Biochemist: The target is ferritin, with this sequence: MNTNRLSKKIEEILNFQVTKEAEAAQIYLSYGCWADSEGYGGIANFLFRHCQEERDHMMKVMQYIMERGGTVQIKAIKAPPANPKNLQECFEKTFKHEVDNTNAIYDIVNLAHEEKDWATYNFAQWFVKEQIEEEKLVMELLDKLKIAGGPNASNESLLTLDTQLGKEPDSAPLARDASMENPE

The starting minibinder is: QERGYDDFDSPIEFFWYYLQQLKAEFGLDELSEDEFDDIASALYDALEAGEAYTLEEMREFIRRLRQ

Predicted structure:
Amino acid sequence: MNTNRLSKKIEEILNFQVTKEAEAAQIYLSYGCWADSEGYGGIANFLFRHCQEERDHMMKVMQYIMERGGTVQIKAIKAPPANPKNLQECFEKTFKHEVDNTNAIYDIVNLAHEEKDWATYNFAQWFVKEQIEEEKLVMELLDKLKIAGGPNASNESLLTLDTQLGKEPDSAPLARDASMENPE
Amino acid sequence: QERGYDDFDSPIEFFWYYLQQLKAEFGLDELSEDEFDDIASALYDALEAGEAYTLEEMREFIRRLRQ
Repeated sequence: MNTNRLSKKIEEILNFQVTKEAEAAQIYLSYGCWADSEGYGGIANFLFRHCQEERDHMMKVMQYIMERGGTVQIKAIKAPPANPKNLQECFEKTFKHEVDNTNAIYDIVNLAHEEKDWATYNFAQWFVKEQIEEEKLVMELLDKLKIAGGPNASNESLLTLDTQLGKEPDSAPLARDASMENPE
Repeated sequence: QERGYDDFDSPIEFFWYYLQQLKAEFGLDELSEDEFDDIASALYDALEAGEAYTLEEMREFIRRLRQ
């Protein structure tokens, strides 16, 4: 008995998204490591938290595929891009990656709509809302960096920005030991 | 104030808009994905058949399915 409720096209696009979320996690991880090496501890923690969030997104898509009777395919992912030159480039590239992911989510929504796959259409709406917030968050980082002086920001301005970003909730402080801090 | 079927740009927009309210009312988010899809598909088929053009008609349809 075939219990797979997903069409071939829907299963393929969801598996593509699994790989894309895994790649996103690696990008955030790489930029977080770079930020730490540059002395931006607050920004590094922000980026590491988003690495974990992208992995949670990957798992959410995987679980949906399996729940619908589909098969998850774990594929190789490409290495993250080269380290950014500075915070300006870091945030700009992060924003472009989030926009690219938003477009991939819209492709899922559009295919589900075409096929009248209402469960997948419903499932994807969570990601539509999440991407609005993800893009907005990065736009706010770019705006704060612009106020700090953009590519020419002084070390003092960058330290202030880093400290402000380090004051975000510790709901995912590298997601390793919530028992020692407030719950996530 | 309830928007009528003809106030939406498309049947799917009308369907989806009111399905969100009915999901909360009937606890449809507690269902498996397959169970949700079965209900949503049946409701959309009813809309295409001309049987569910108001929120109350959609509610009545779901109520019958859940019996």

Structural biologist: Nothing here is measured; every structure and every effect on binding is a model's prediction.

Biochemist: In helix 2, the binder's Asp37 forms salt bridges with ferritin's Arg5 and Arg68, sits near Asp117, hydrogen-bonds to the Trp118 and Ala119 backbone, and touches Ala119. If we make Asp37→Gln, do we lose affinity?

Structural biologist: No, we are predicted to gain it, and this becomes the current lead. Gln37 gives up the salt bridges but keeps the backbone bonds, adds one to ferritin's Lys116, and rests against Asp117 and Trp118. A neutral amide probably helps by donating hydrogen bonds without repelling Asp117.

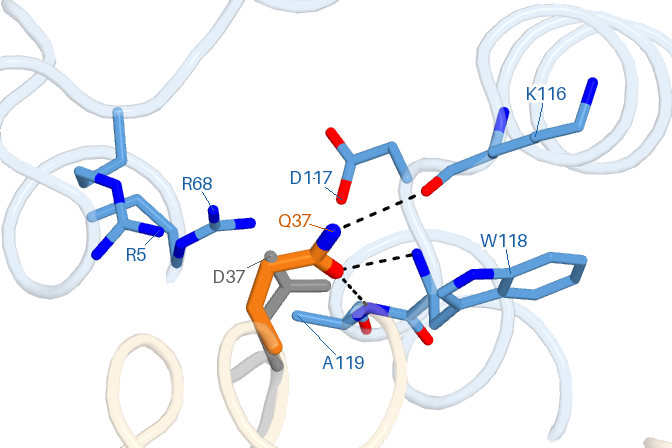
Asp37→Gln near ferritin's Arg5, Arg68 and Lys116 through Ala119, with the old side chain gray, the new one orange and target residues blue. Dashes in these pictures mark polar contacts in a single prediction; the discussion ignores those that don't recur across predictions.

Biochemist: The binder's Gln20, in helix 1, only grazes ferritin's Asn122, while Gln37 holds that backbone. Does Gln20→Lys/Gln37→Glu bring stronger binding than the current lead's?

Structural biologist: No, predicted binding weakens sharply. Lys20 finds no lasting contact. Glu37 loses the bond to ferritin's Lys116 and puts negative charge back beside Asp117. That is a plausible cause, though the two swaps aren't separated.

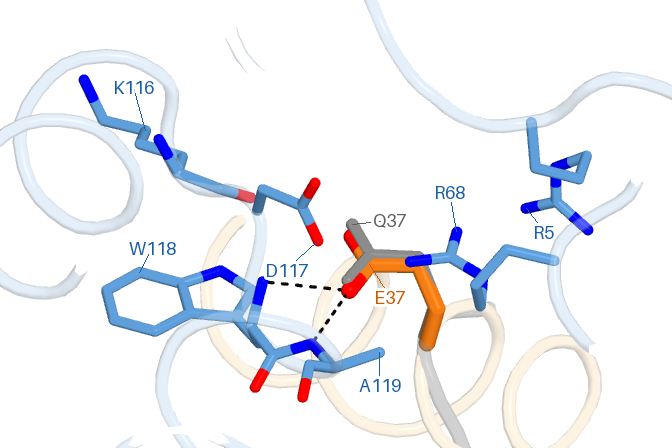
Gln37→Glu with ferritin's Arg5, Arg68 and Lys116 through Ala119.

Biochemist: The binder's Tyr44, in helix 2, lies against ferritin's Lys116 and Trp118. Should Tyr44→Val be considered a downgrade?

Structural biologist: Yes, a large predicted downgrade, with no reliable placement on ferritin. Valine is probably too short to replace the ring's broad contact.

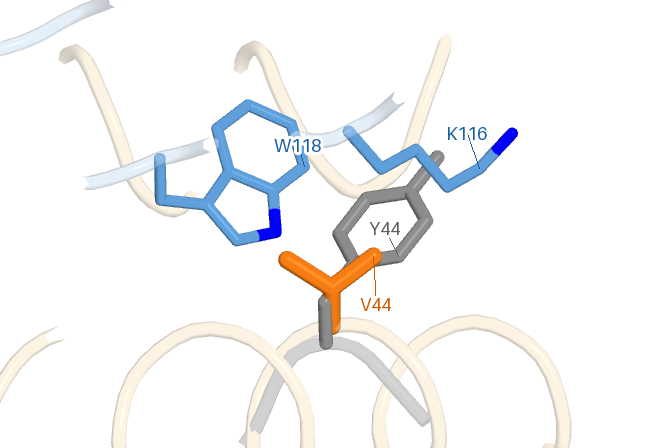
Tyr44→Val laid onto the earlier design's pose, beside ferritin's Lys116 and Trp118.

Biochemist: In helix 1, the binder's Ile12 touches ferritin's His113 and Trp118. What is the expected outcome of Ile12→Phe?

Structural biologist: Likely much improved binding, so we carry it forward. Phe12 keeps both contacts and reaches ferritin's Tyr121, suggesting that a larger, flat ring fits this aromatic patch better. Elsewhere, the binder's Glu48 gains a salt bridge to ferritin's Lys116.

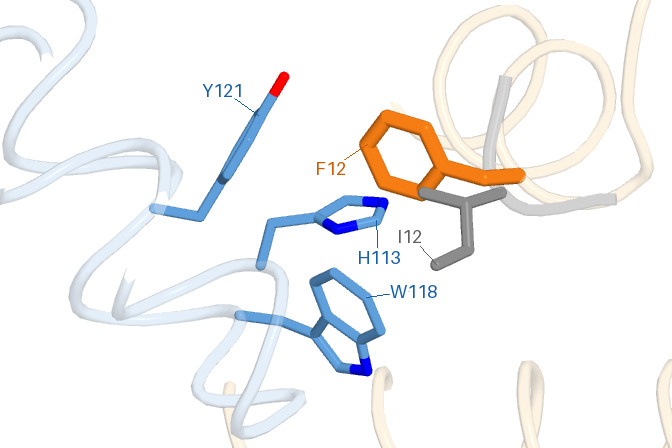
Ile12→Phe with ferritin's His113, Trp118 and Tyr121.

Biochemist: In the binder's helix 2, Phe36 sits against ferritin's Trp118, Ala119 and Asn122, and Asp38 pairs with Arg5. Does Phe36→Trp/Asp38→Ser cost affinity?

Structural biologist: Yes, predicted affinity falls steeply, and the binding position becomes uncertain. Tryptophan may be too bulky, and serine cannot form the salt bridge, but this round can't apportion the blame.

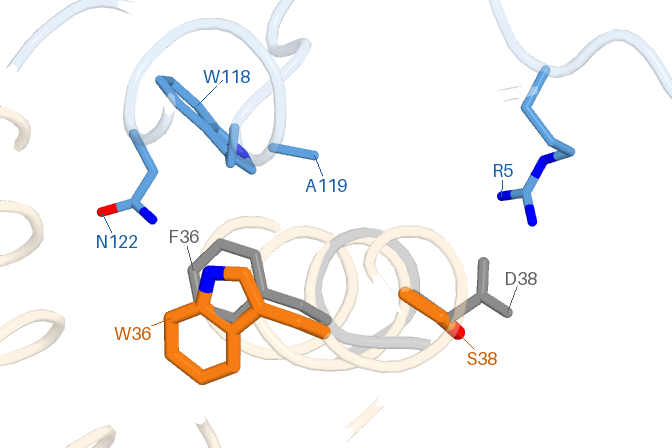
Phe36→Trp/Asp38→Ser laid onto the earlier design's pose, with ferritin's Arg5, Trp118, Ala119 and Asn122.

Biochemist: Back to the binder's Tyr44, against ferritin's Lys116 and Trp118. Does Tyr44→His strengthen binding?

Structural biologist: No; predicted binding roughly matches the current lead, which keeps tyrosine. His44 preserves both contacts, although the binder's Phe36 slips off Trp118. Taken with valine, this suggests that a flat ring is what matters here.

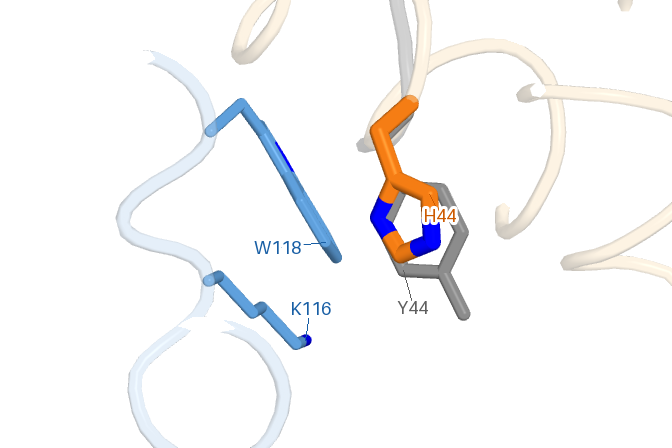
Tyr44→His beside ferritin's Lys116 and Trp118.

Biochemist: The binder's Leu55, in helix 3, has no consistent contact with ferritin. Would Leu55→Phe count as a downgrade?

Structural biologist: No, it is predicted to be a lateral move, and leucine stays. Phe55 doesn't engage ferritin either, which probably explains the indifference.

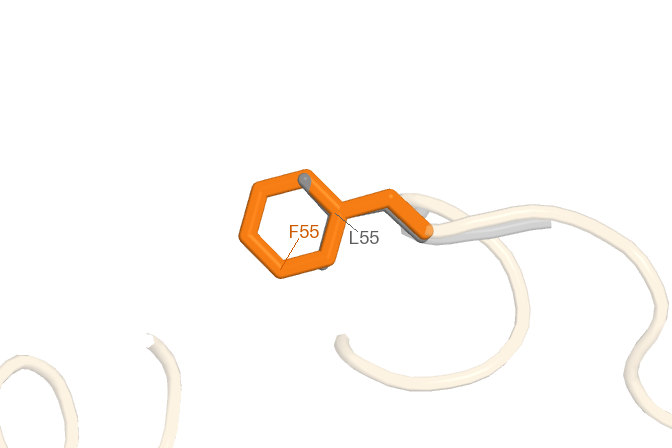
Leu55→Phe, with no target residue close enough to be drawn.

Biochemist: The binder's Phe12 spans ferritin's His113, Trp118 and Tyr121. What should we expect from Phe12→Thr?

Structural biologist: Likely impaired binding relative to the current lead. Thr12 still touches His113 and Trp118 and even hydrogen-bonds to His113, but it loses Tyr121. The new bond apparently cannot repay the lost nonpolar surface.

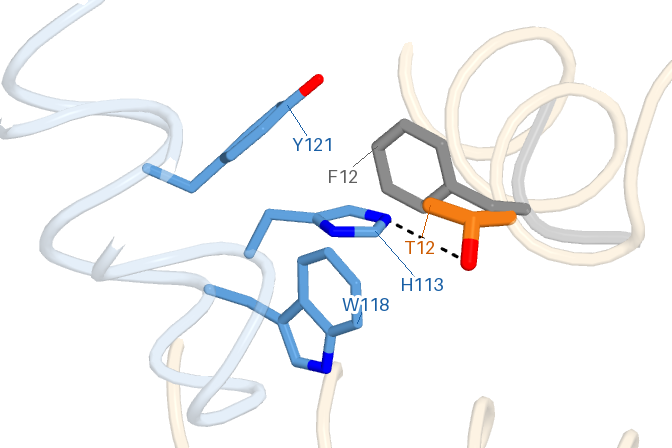
Phe12→Thr with ferritin's His113, Trp118 and Tyr121.

Biochemist: The binder's Phe36 rests on ferritin's Trp118, Ala119 and Asn122. If we make Phe36→Val, do we lose affinity?

Structural biologist: Yes, predicted affinity drops a long way, and no convincing complex emerges. Valine probably leaves a gap where the ring sat, and its branching near the backbone suits a helix less well.

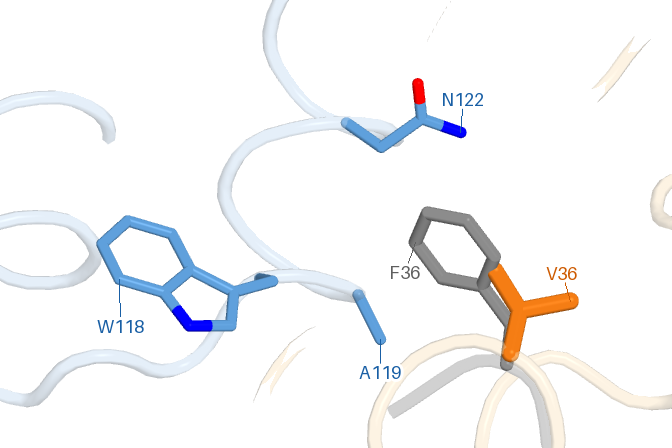
Phe36→Val laid onto the earlier design's pose, with ferritin's Trp118, Ala119 and Asn122.

Biochemist: Again the binder's Phe12, on ferritin's His113, Trp118 and Tyr121. Does Phe12→Gln give stronger binding?

Structural biologist: No, modelled binding is far weaker. Gln12 touches His113 and Trp118 but misses Tyr121, and the binder's Gln37 stops packing against Trp118. A flexible polar chain seems a poor partner for these rings.

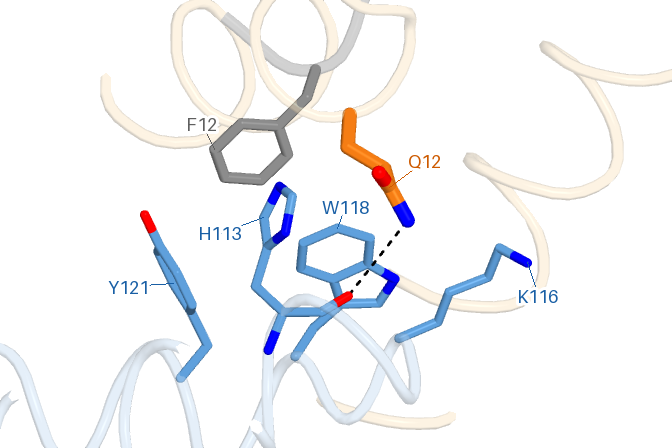
Phe12→Gln with ferritin's His113, Lys116, Trp118 and Tyr121.

Biochemist: With the binder's Phe12 on that same patch and Asp38 paired with ferritin's Arg5, is Phe12→Tyr/Asp38→Thr a downgrade?

Structural biologist: Yes, a severe one in the prediction, leaving no trustworthy arrangement. The tyrosine hydroxyl might be awkward to bury, or the salt bridge might be missed. Neither swap appears alone, so the cause stays open.

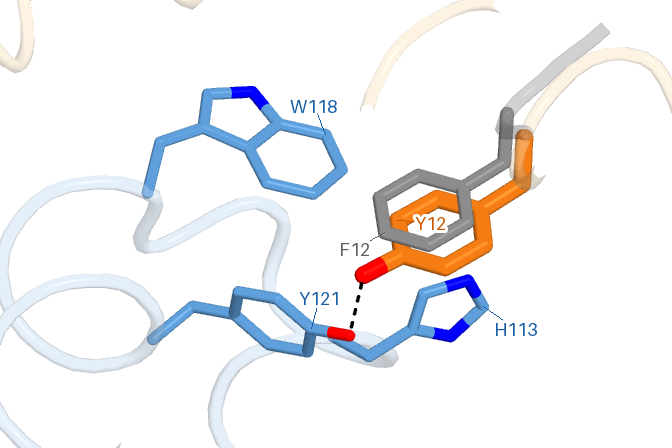
Phe12→Tyr with ferritin's His113, Trp118 and Tyr121.

Biochemist: The binder's loop residue Leu31 makes no steady contact. Its Glu33, in helix 2, touches ferritin's Tyr64 and Arg68 and lies near Glu67. What is the forecast for Leu31→Ile/Glu33→Ala?

Structural biologist: Likely improved binding, and both swaps enter the current lead. Ile31 remains clear of ferritin. Ala33 gives up the side-chain contacts, while its backbone hydrogen-bonds to ferritin's Glu67. Relief of charge repulsion is a reasonable guess, but neither swap can be credited alone.

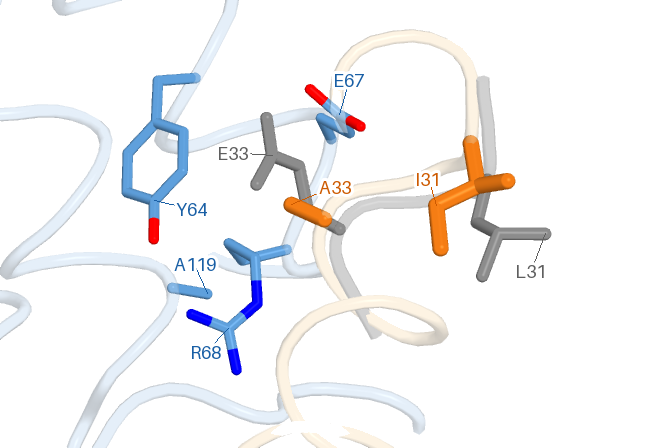
Leu31→Ile/Glu33→Ala with ferritin's Tyr64, Glu67, Arg68 and Ala119.

Biochemist: The binder's Gln37 bonds to the backbone of ferritin's Lys116, Trp118 and Ala119, and leans on Asp117 and Trp118. Do we lose affinity with Gln37→Ile?

Structural biologist: Yes, the predicted loss is large, and the binder has no dependable placement. Isoleucine's side chain cannot hydrogen-bond, so it would presumably leave those backbone groups without partners.

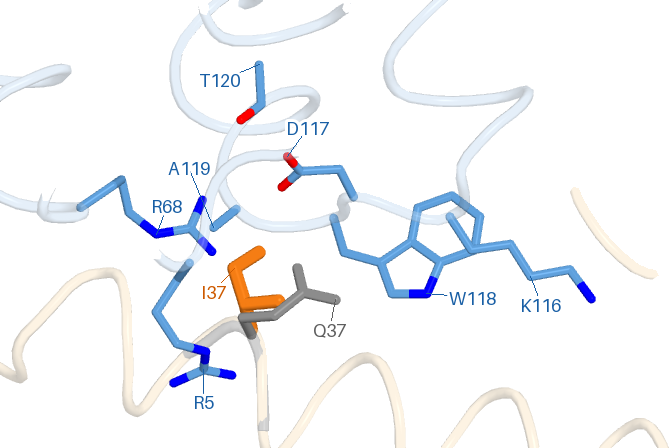
Gln37→Ile laid onto the earlier design's pose, with ferritin's Arg5, Arg68 and Lys116 through Thr120.

Biochemist: The binder's Phe36 still meets ferritin's Trp118, Ala119 and Asn122. Does Phe36→Trp by itself strengthen binding?

Structural biologist: No, predicted binding weakens greatly, again without a credible complex. So tryptophan can do the damage with the binder's Asp38 intact. Given valine's result too, the space appears sized for phenylalanine.

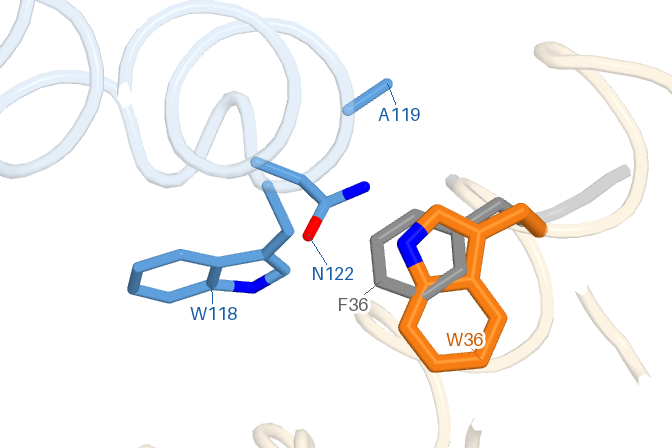
Phe36→Trp laid onto the earlier design's pose, with ferritin's Trp118, Ala119 and Asn122.

Biochemist: The binder's loop residue Ser32 just brushes ferritin's Glu67. Should we regard Ser32→Lys as a downgrade?

Structural biologist: No, essentially a lateral move in the prediction, so serine stays. Despite its opposite charge, Lys32 also only skims Glu67, perhaps remaining mostly in water. The salt bridge from the binder's Glu48 to ferritin's Lys116 disappears with little apparent cost.

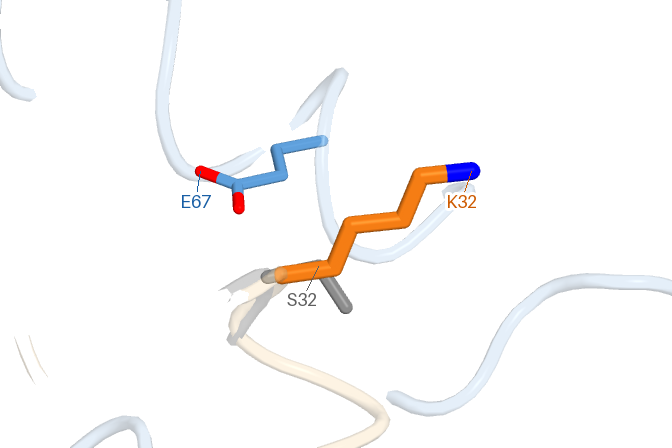
Ser32→Lys near ferritin's Glu67.

Biochemist: Which design comes out best overall?

Structural biologist: The one carrying Ile12→Phe/Leu31→Ile/Glu33→Ala/Asp37→Gln, which has a confidently modelled interface and is predicted to bind far better than the start. Its sequence is: QERGYDDFDSPFEFFWYYLQQLKAEFGLDEISADEFQDIASALYDALEAGEAYTLEEMREFIRRLRQ

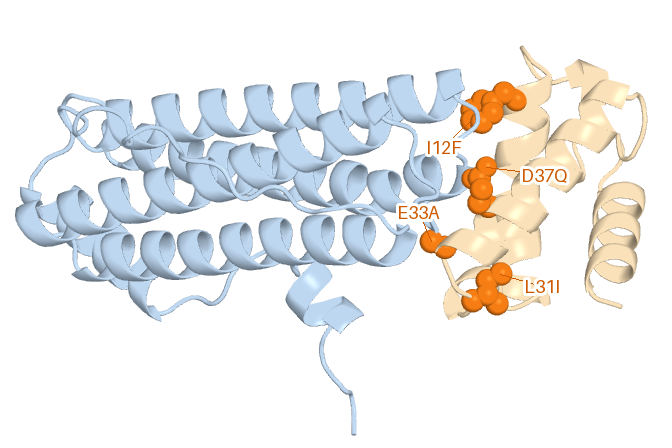
The whole final complex, with ferritin pale blue, the binder pale orange and side chains that differ from the start as orange spheres.

Biochemist: What does this target want from a binder?

Structural biologist: The predictions favor surrounding ferritin's Trp118 with rings. On the binder, that means phenylalanine at 12, reaching across to Tyr121, phenylalanine at 36, and tyrosine or histidine at 44. The binder's Phe15, Trp16 and Ala40 also touch Trp118, though no round varies them. Position 37 does best with glutamine, a neutral partner for the target's backbone beside Asp117.

At the edge, alanine at 33 is favored near ferritin's Glu67, with the caveat that it arrives alongside Ile31. The binder's Lys23 hydrogen-bonds to Asn122, and its Asp34, Asp38 and Glu48 pair with Arg68, Arg5 and Lys116 respectively, but their individual worth is unsettled. The swaps at 32 and 55 make little difference.

The predictions argue against threonine or glutamine at 12, a much smaller or larger side chain at 36, valine at 44, and either negative charge or a purely nonpolar side chain at 37.